The binder covers a largely helical surface of a bacterial STAS domain-containing protein, where aromatic and aliphatic side chains lie among serines and a few charged residues.

Target sequence: MDNPVIFLFKHSGKESYIQIQGELSPKTVYDIYSFLSDSLSPHCQHLTIDLKEIDQYTTFGTFLLSSVVRELKKTIQSIRILGISSGQEGNFKNLGMLNLPEYNPSCGFEGTTSLMEG

The starting design is a 71-residue minibinder with two helices: NDEDLRAELRFYQRAYREAKRQSRRLSREFLAPIRRSPDRRRRRRMARFIRLLRGAVRDVRELLIAAAARA

Backbone model:
């Protein structure tokens, strides 16, 4: 049995933010996809995926995240990726993830809903 | 230059082998058991994720093919 993934999720109006912590792996990406499928508001228009707390990248995890992002863009107006380590920017560029549509949040994220699974 | 192109090719060769291995592992460990779940929502989510998983493997393969053409 794998350990649950740890992330921080916040939601305010039409905006959502998720920070992934630890390892960006295929399992982590599955867990994030599953969580967002259950938790994103049908009215969510903007999603920020923050990777600044990722300390280990796997190559296939990155490719799988790209597939998930493309799927989510079918229903979410804009998705942006933050906190990519400098050593990984090339992979994200090759997958078209650095050129995501412009997203300018109207305000910062308000209120907090933290999800810790242990 | 030729050394950079060969390094890129080797990177995508390794990435593709890993993508196939991890795709098979994930399918065996998570997706096959869920097909027997009584929860149709979970089964539908899994079916969609299998499509995404296969798409990711295809993306790596296409990058490998492009790198091989340049080398």
């Amino acid at each position: 049995m794998d350990n649950p993934v740890i992330f921080l999720f916040k939601h305010s109006g039409k905006e959502s933010y998720i920070q992934i912590q630890g390892e960006l792996s295929p399992k982590t990406v599955y867990d994030i996809y599953s969580f967002l499928s259950d938790s994103l508001s049908p009215h969510c228009q903007h999603l920020t995926i923050d990777l600044k707390e990722i300390d280990q990248y796997t190559t296939f995890g990155t490719f799988l995240l790209s597939s998930v992002v493309r799927e989510l863009k079918k229903t979410i107006q804009s998705i942006r990726i933050l906190g990519i380590s400098s050593g990984q920017e090339g992979n994200f560029k090759n997958l078209g993830m650095l050129n995501l549509p412009e997203y300018n949040p109207s305000c910062g994220f308000e209120g907090t809903t933290s999800l810790m699974e242990g | 230059n030729d050394e950079d192109l060969r390094a890129e090719l080797r990177f995508y060769q390794r990435a593709y082998r890993e993508a196939k291995r991890q795709s098979r592992r994930l399918s065996r460990e998570f997706l096959a058991p869920i097909r027997r779940s009584p929860d149709r929502r979970r089964r539908r989510r899994m079916a969609r994720f299998i499509r995404l998983l296969r798409g990711a493997v295809r993306d790596v393969r296409e990058l490998l093919i492009a790198a091989a053409a340049r080398a």

Nothing here has been measured at the bench; both the structures and the effects on binding are model predictions.

At the start, helix 2 of the binder lies across the target's Y30, Y33, F60, F63 and L64 and forms salt bridges to its D38, R70 and E71. Helix 1 reaches target P26, F60 and N94. Each mutant is made from, and compared with, the best binder so far, called the current lead.

Y12W enlarges a helix 1 tyrosine that hydrogen-bonds to target N94. The mutant is predicted to bind better and becomes the current lead. The tryptophan gives up the hydrogen bond and rests against target F63, which binder D59 now touches too. Covering this aromatic ring is probably worth more than a polar contact for which water can compete.

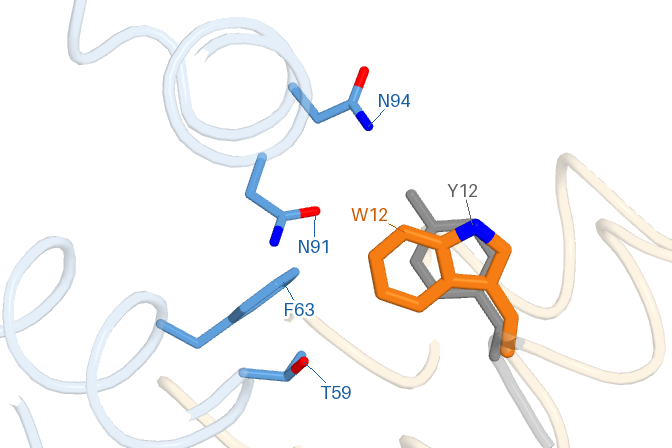
Y12W beside target T59, F63, N91 and N94, with the old side chain in gray, the new one in orange and target residues in blue. Here and below, any dashes link polar atoms that lie close in one sampled model; a bond that most other predictions lack is treated as absent in the text.

F49A removes a helix 2 ring that sits among target V29, Y30, Y33 and L64. It ranks far lower and is set aside. The alanine reaches only Y30, and elsewhere binder R45 loses target Y33, while binder D59 and L63 lose target F63. In this lead, the ring appears to help seat much of the helix.

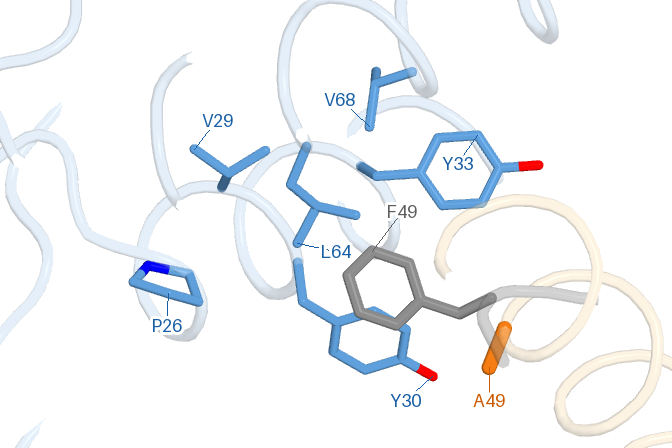
F49A among target V29, Y30, Y33 and L64.

L31A+F49D+L63F changes the same phenylalanine and two binder leucines, L31 against target Y30 and L63 against target F63. By the model, this mutant is far less likely to bind. It cannot be placed reliably on the target, so there are no contacts to interpret. A carboxylate in a nonpolar site is a plausible cause, although the other mutations may contribute.

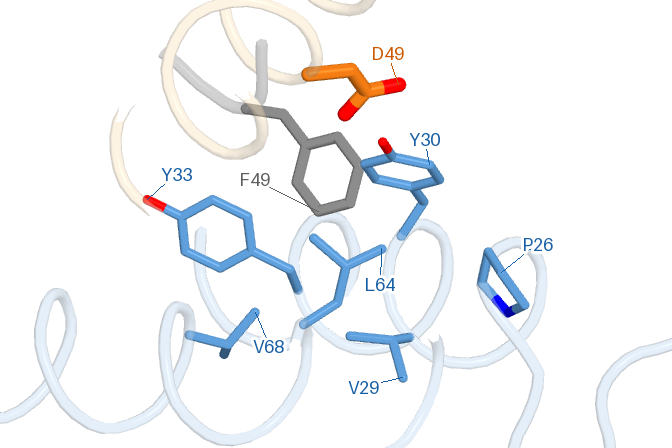
F49D with target V29, Y30, Y33 and L64.

R48K exchanges one basic residue for another where the binder's arginine forms a salt bridge with target E71. Predicted binding is about the same, and the current lead stays. Lysine keeps both the packing and the bridge, which suggests that either positive group serves here.

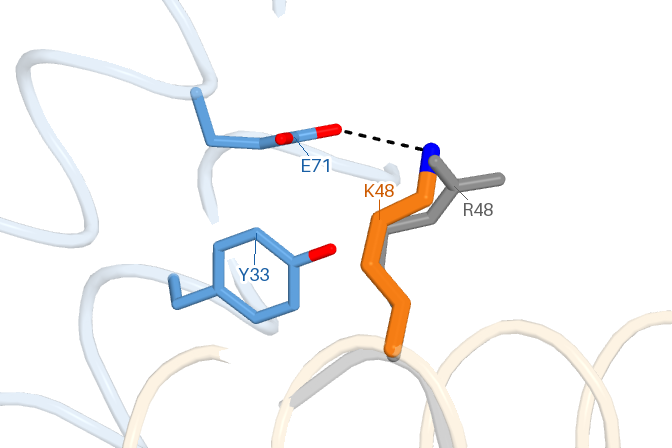
R48K next to target Y33 and E71.

F49Y adds a hydroxyl to the ring lodged among target V29, Y30, Y33 and L64. The mutation is expected to hurt. Tyrosine retains all these neighbours and even hydrogen-bonds to the target backbone at P26 and Y30, so the contacts alone do not explain the result. The new bonds may fail to repay the cost of stripping water from the hydroxyl.

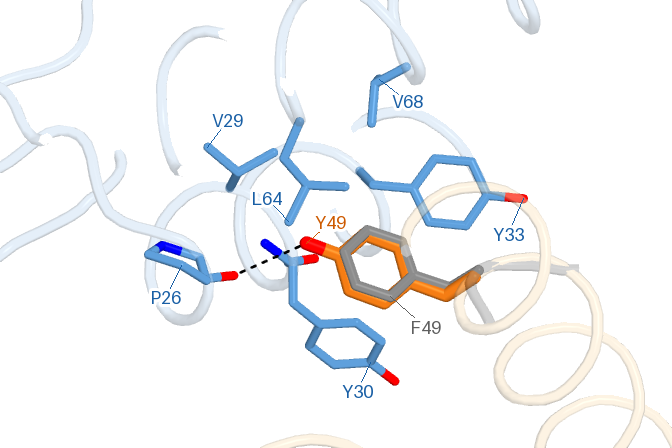
F49Y with target P26, V29, Y30, Y33 and L64.

L52F puts a ring in place of a helix 2 leucine that touches target Y33, S67, V68 and E71 and makes a backbone hydrogen bond to S67. The mutant ranks lower. Phenylalanine meets the same residues, but the hydrogen bond disappears and binder F30 parts from target K27. The bulkier side chain may hold the helix slightly off the surface.

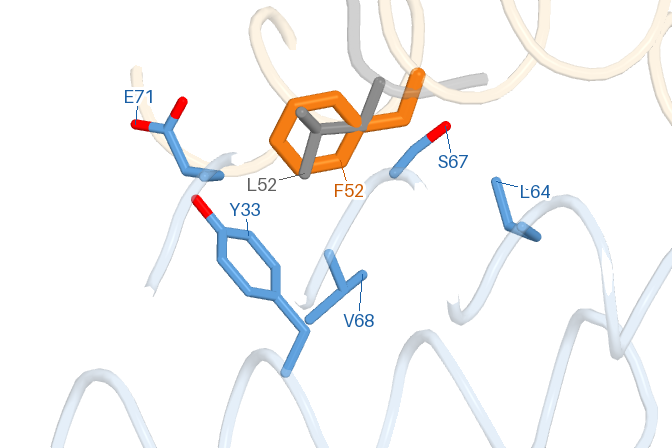
L52F against target Y33, S67, V68 and E71.

Q22H+F49Y+L52D alters a helix 1 glutamine lying on target F60, together with the two nonpolar binder residues that share target Y33. This combination is predicted to bind worse. The binder shifts: its H22 meets target P26, its Y49 keeps only target Y30, and its D52 merely grazes that ring. Binder F11 now reaches target T59, N91 and L95. Added polarity along helix 2 probably disfavors the original placement, though no single mutation can be blamed.

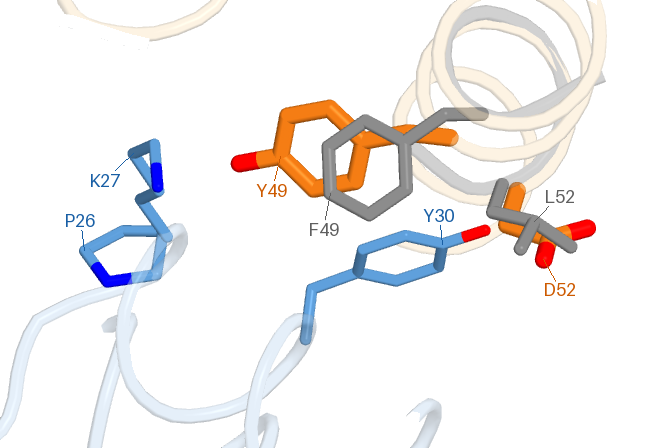
F49Y+L52D near target P26, K27 and Y30, with the old binder superimposed on the new pose.

L26F+L52I+V57L makes three nonpolar exchanges, where binder L26 touches target P26, L52 lies between target Y33 and S67, and V57 touches target F60. The ranking hardly moves, and none is kept. Binder F26 extends to target K27 and Y30, while I52 and L57 preserve the old contacts, including the backbone bond to target S67. The set seems to be accommodated, but a wider footprint brings no evident gain.

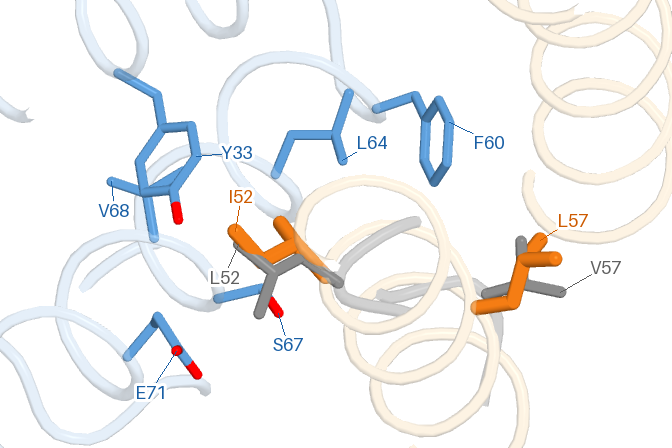
L52I+V57L with target Y33, F60, L64, S67 and V68.

F30L+R48K+G55D changes the binder's phenylalanine on target K27 and Y30, its arginine paired with target E71, and a glycine just within reach of target S67. The mutant ranks higher, and all three mutations pass into the current lead. Binder L30 and K48 keep the old partners, D55 brushes target S67 and R70, and binder R58 comes near the like-charged R70. Replacing glycine may steady helix 2, and an acid may suit the nearby arginines, but the contacts offer no clear explanation.

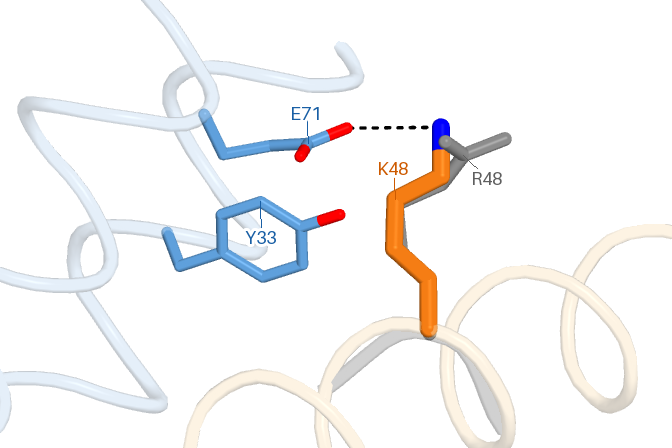
R48K beside target Y33 and E71.

Q22M+F49W+D55H replaces the glutamine on target P26 and F60, the phenylalanine on target Y30, Y33 and L64, and the new aspartate near target R70. Together they are expected to hurt considerably. Binder M22 and H55 keep the same neighbours and W49 adds target V29, but binder R45 loses its packing against target Y33 and S37. The larger indole may displace this end of helix 2, although its effect cannot be separated from the others.

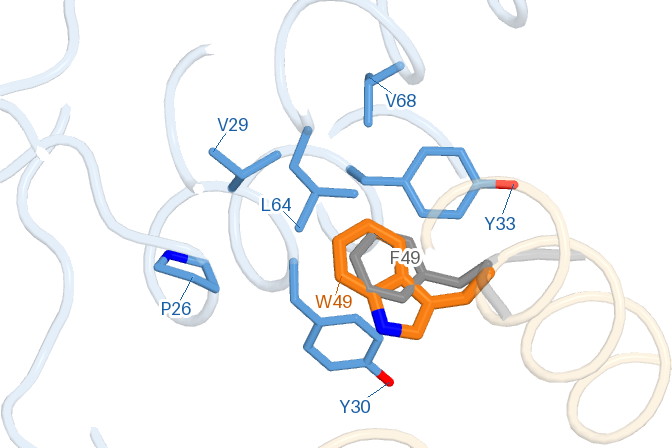
F49W among target V29, Y30, Y33 and L64.

D2P+L26M+F49A involves an N-terminal aspartate with no lasting target contact, the leucine on target P26, and again the ring on target Y30, Y33 and L64. The mutant is predicted to bind about as well as the current lead, which is retained. Binder A49 touches only target Y30, while M26 now spans target P26 and Y30. Given the large cost of F49A alone in the earlier lead, the methionine or the mutations adopted since may compensate. The need for the ring seems to depend on context.

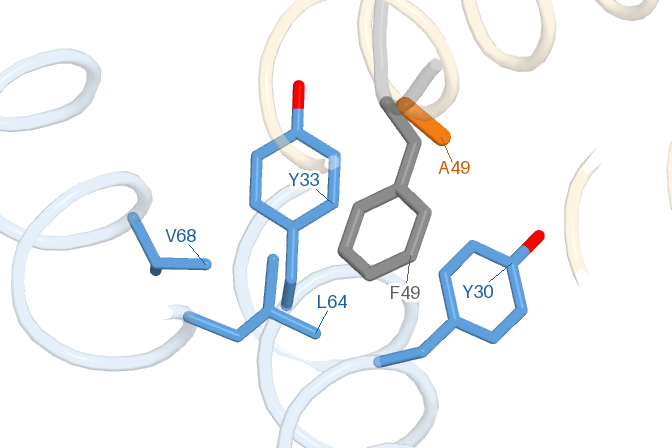
F49A with target Y30, Y33, L64 and V68.

A15Q+Q22V+S23A lies wholly in helix 1, where binder A15 grazes target T59, Q22 touches target P26 and F60, and S23 also meets F60. By the model, binding is about as likely as before, and the lead is unchanged. Binder Q15 gains packing and a hydrogen bond with T59, while V22 and A23 keep the existing contacts. The added bond may do little more than replace one to water.

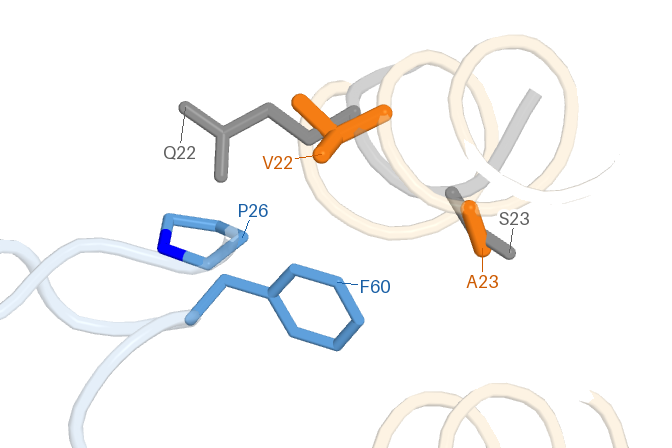
Q22V+S23A beside target P26 and F60.

L30V+R45E+V60R changes the leucine on target K27 and Y30, the arginine that lies along target Y33 and S37 and pairs with D38, and the valine on target F63. The mutant is predicted to bind far worse. Binder V30 keeps its neighbours, but E45, despite a hydrogen bond to target S34, faces the like charge of D38, and R60 brings a charge against F63. Binder L52 and A56 also lose their backbone bonds to target S67. Either charge mismatch could be responsible.

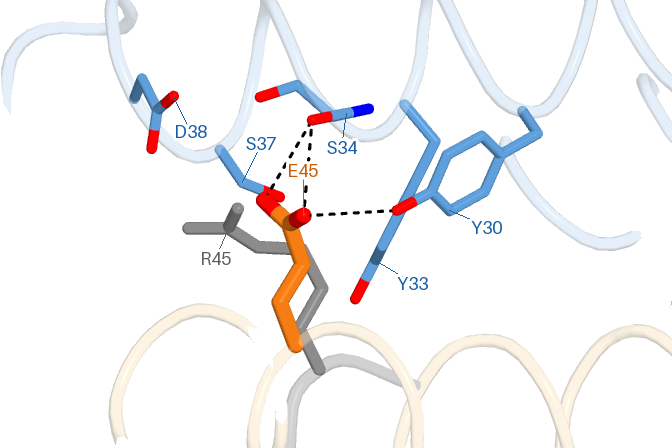
R45E with target Y33, S34, S37 and D38.

D55Q neutralizes the binder aspartate at the fringe of target S67 and R70. It is expected neither to help nor to hurt, and is not adopted. Glutamine brushes only S67, and binder R58 is no longer close to R70. A negative charge at this position therefore looks dispensable.

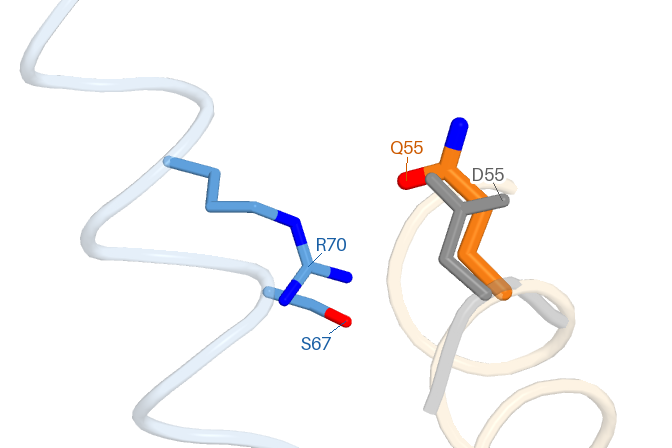
D55Q near target S67 and R70.

W12Y restores the starting tyrosine where tryptophan now covers target T59 and F63. The reversion ranks lower. The hydrogen bond to target N94 returns, but the ring's packing is gone, binder D59 leaves F63, and binder A56 loses its backbone bond to target S67. Tryptophan is thus preferred in two backgrounds, probably for its broader nonpolar face.

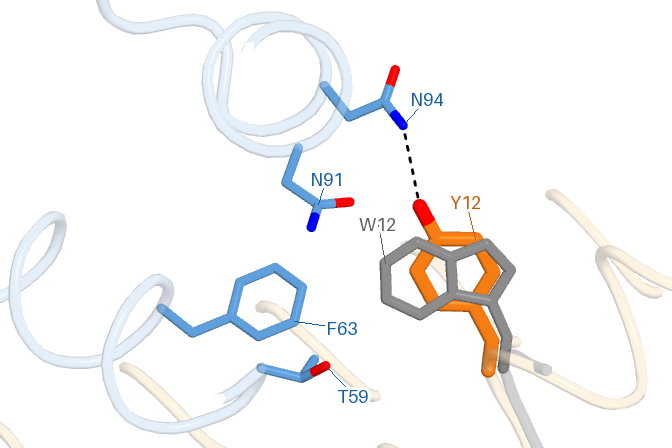
W12Y with target T59, F63, N91 and N94.

R45K+F49I+A56F alters the arginine paired with target D38, the ring on target Y30, Y33 and L64, and an alanine tucked against target F60, F63 and L64, with its backbone bonded to S67. The model finds this mutant far less likely to bind and settles on no dependable arrangement of the complex. A phenylalanine may simply not fit where a methyl group sat, but this remains a guess when three positions change together.

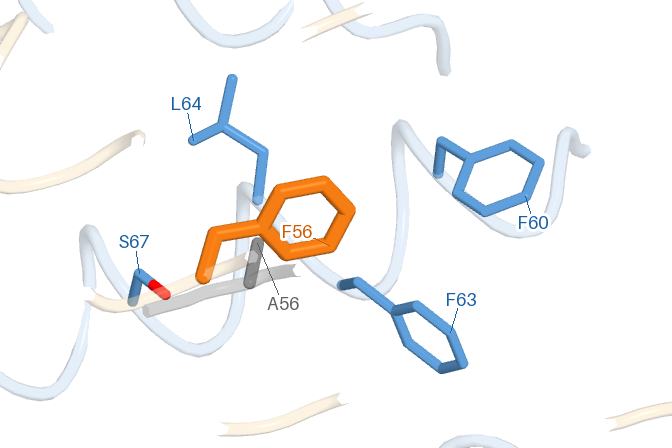
A56F among target F60, F63, L64 and S67.

S23A, now on its own, removes the hydroxyl from a binder serine resting on target F60. It ranks about level with the current lead and is not kept. Alanine makes the same contact, so the hydroxyl appears to add little.

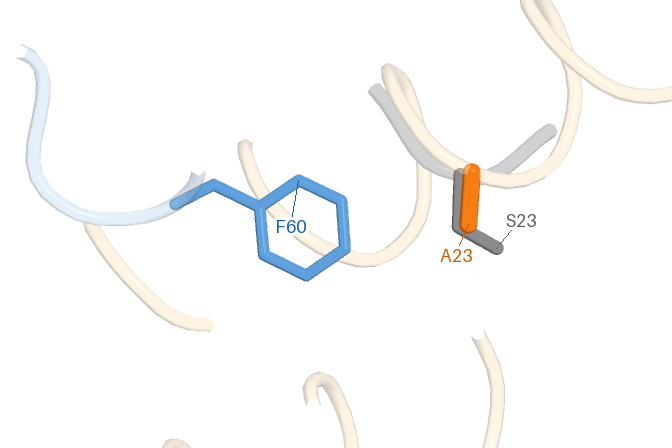
S23A next to target F60.

R45T shortens the arginine that runs past target Y33 and S37 to pair with D38. Predicted binding is essentially unchanged, and the lead stands. Threonine keeps only Y33, and binder K48 loses target E71, but binder R41 takes over the bridge to D38 and F49 gains target V29. These adjustments may offset one another.

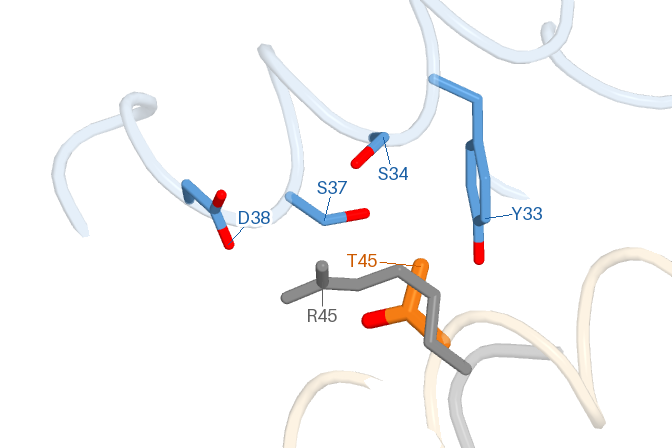
R45T beside target Y33, S34, S37 and D38.

Q22V+P33R+R45T combines the same replacement of the arginine paired with target D38 with mutations of the glutamine on target P26 and F60 and of a helix 1 proline that has no regular target partner. The mutant is predicted to bind better and becomes the current lead. Binder V22 keeps both neighbours, R33 skims target Y30, and T45 touches target Y33. Binder R41 hydrogen-bonds to the backbone of target S37 and F49 gains target V29, while binder L26 leaves P26. R45T was neutral alone, as was a set containing Q22V, so removing a helix-disrupting proline is an attractive explanation, but P33R is never tested by itself.

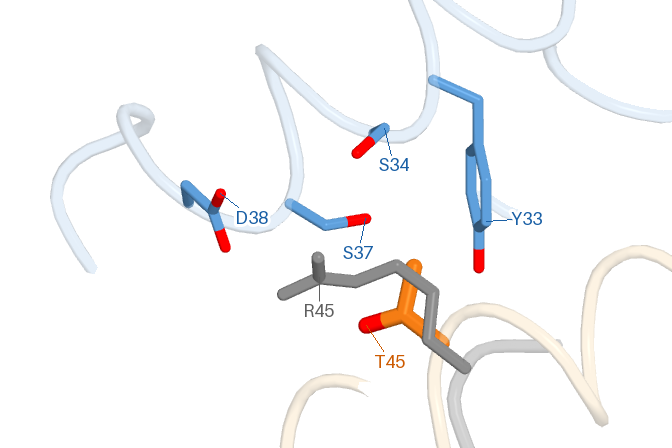
R45T with target Y33, S34, S37 and D38.

This last mutant is the best design overall. It carries Y12W+Q22V+F30L+P33R+R45T+R48K+G55D and ranks far higher than the starting design, with a confidently predicted interface.

Final sequence: NDEDLRAELRFWQRAYREAKRVSRRLSRELLARIRRSPDRRRRRTMAKFIRLLRDAVRDVRELLIAAAARA

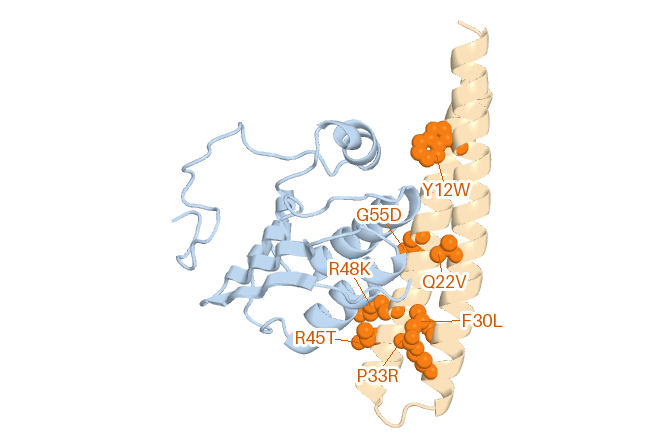
The final complex, with the target in pale blue, the binder in pale orange and the side chains that differ from the start as orange spheres.

The predictions favor a binder that lays a closely fitted nonpolar face across the target's aromatic residues. On helix 2, F49 and L52 cover the region around target Y30, Y33 and L64, while L53, A56, V57, V60 and L63 cover target F60 and F63. Phenylalanine is the safest residue seen at binder position 49, although one combination tolerates alanine. Position 52 prefers leucine to phenylalanine and accepts isoleucine alongside other mutations. On helix 1, tryptophan at position 12, against target T59 and F63, is the one gain traced to a single mutation, and the smaller A19, V22 and S23 complete the cover of target F60.

The polar margin allows more freedom. Binder position 48 takes either lysine or arginine opposite target E71, position 55 needs no charge, and position 45 can be threonine. Replacing the binder's glycine and proline within helices accompanies gains, though neither change is isolated. The predictions disfavor added polarity at binder position 49 and extra bulk at 52. On the weaker evidence of combined mutations, they also disfavor larger rings at 49, a ring at 56, charges at 52 or 60, and an acid facing target D38. Extra contacts or hydrogen bonds alone are a poor guide to predicted binding on this surface.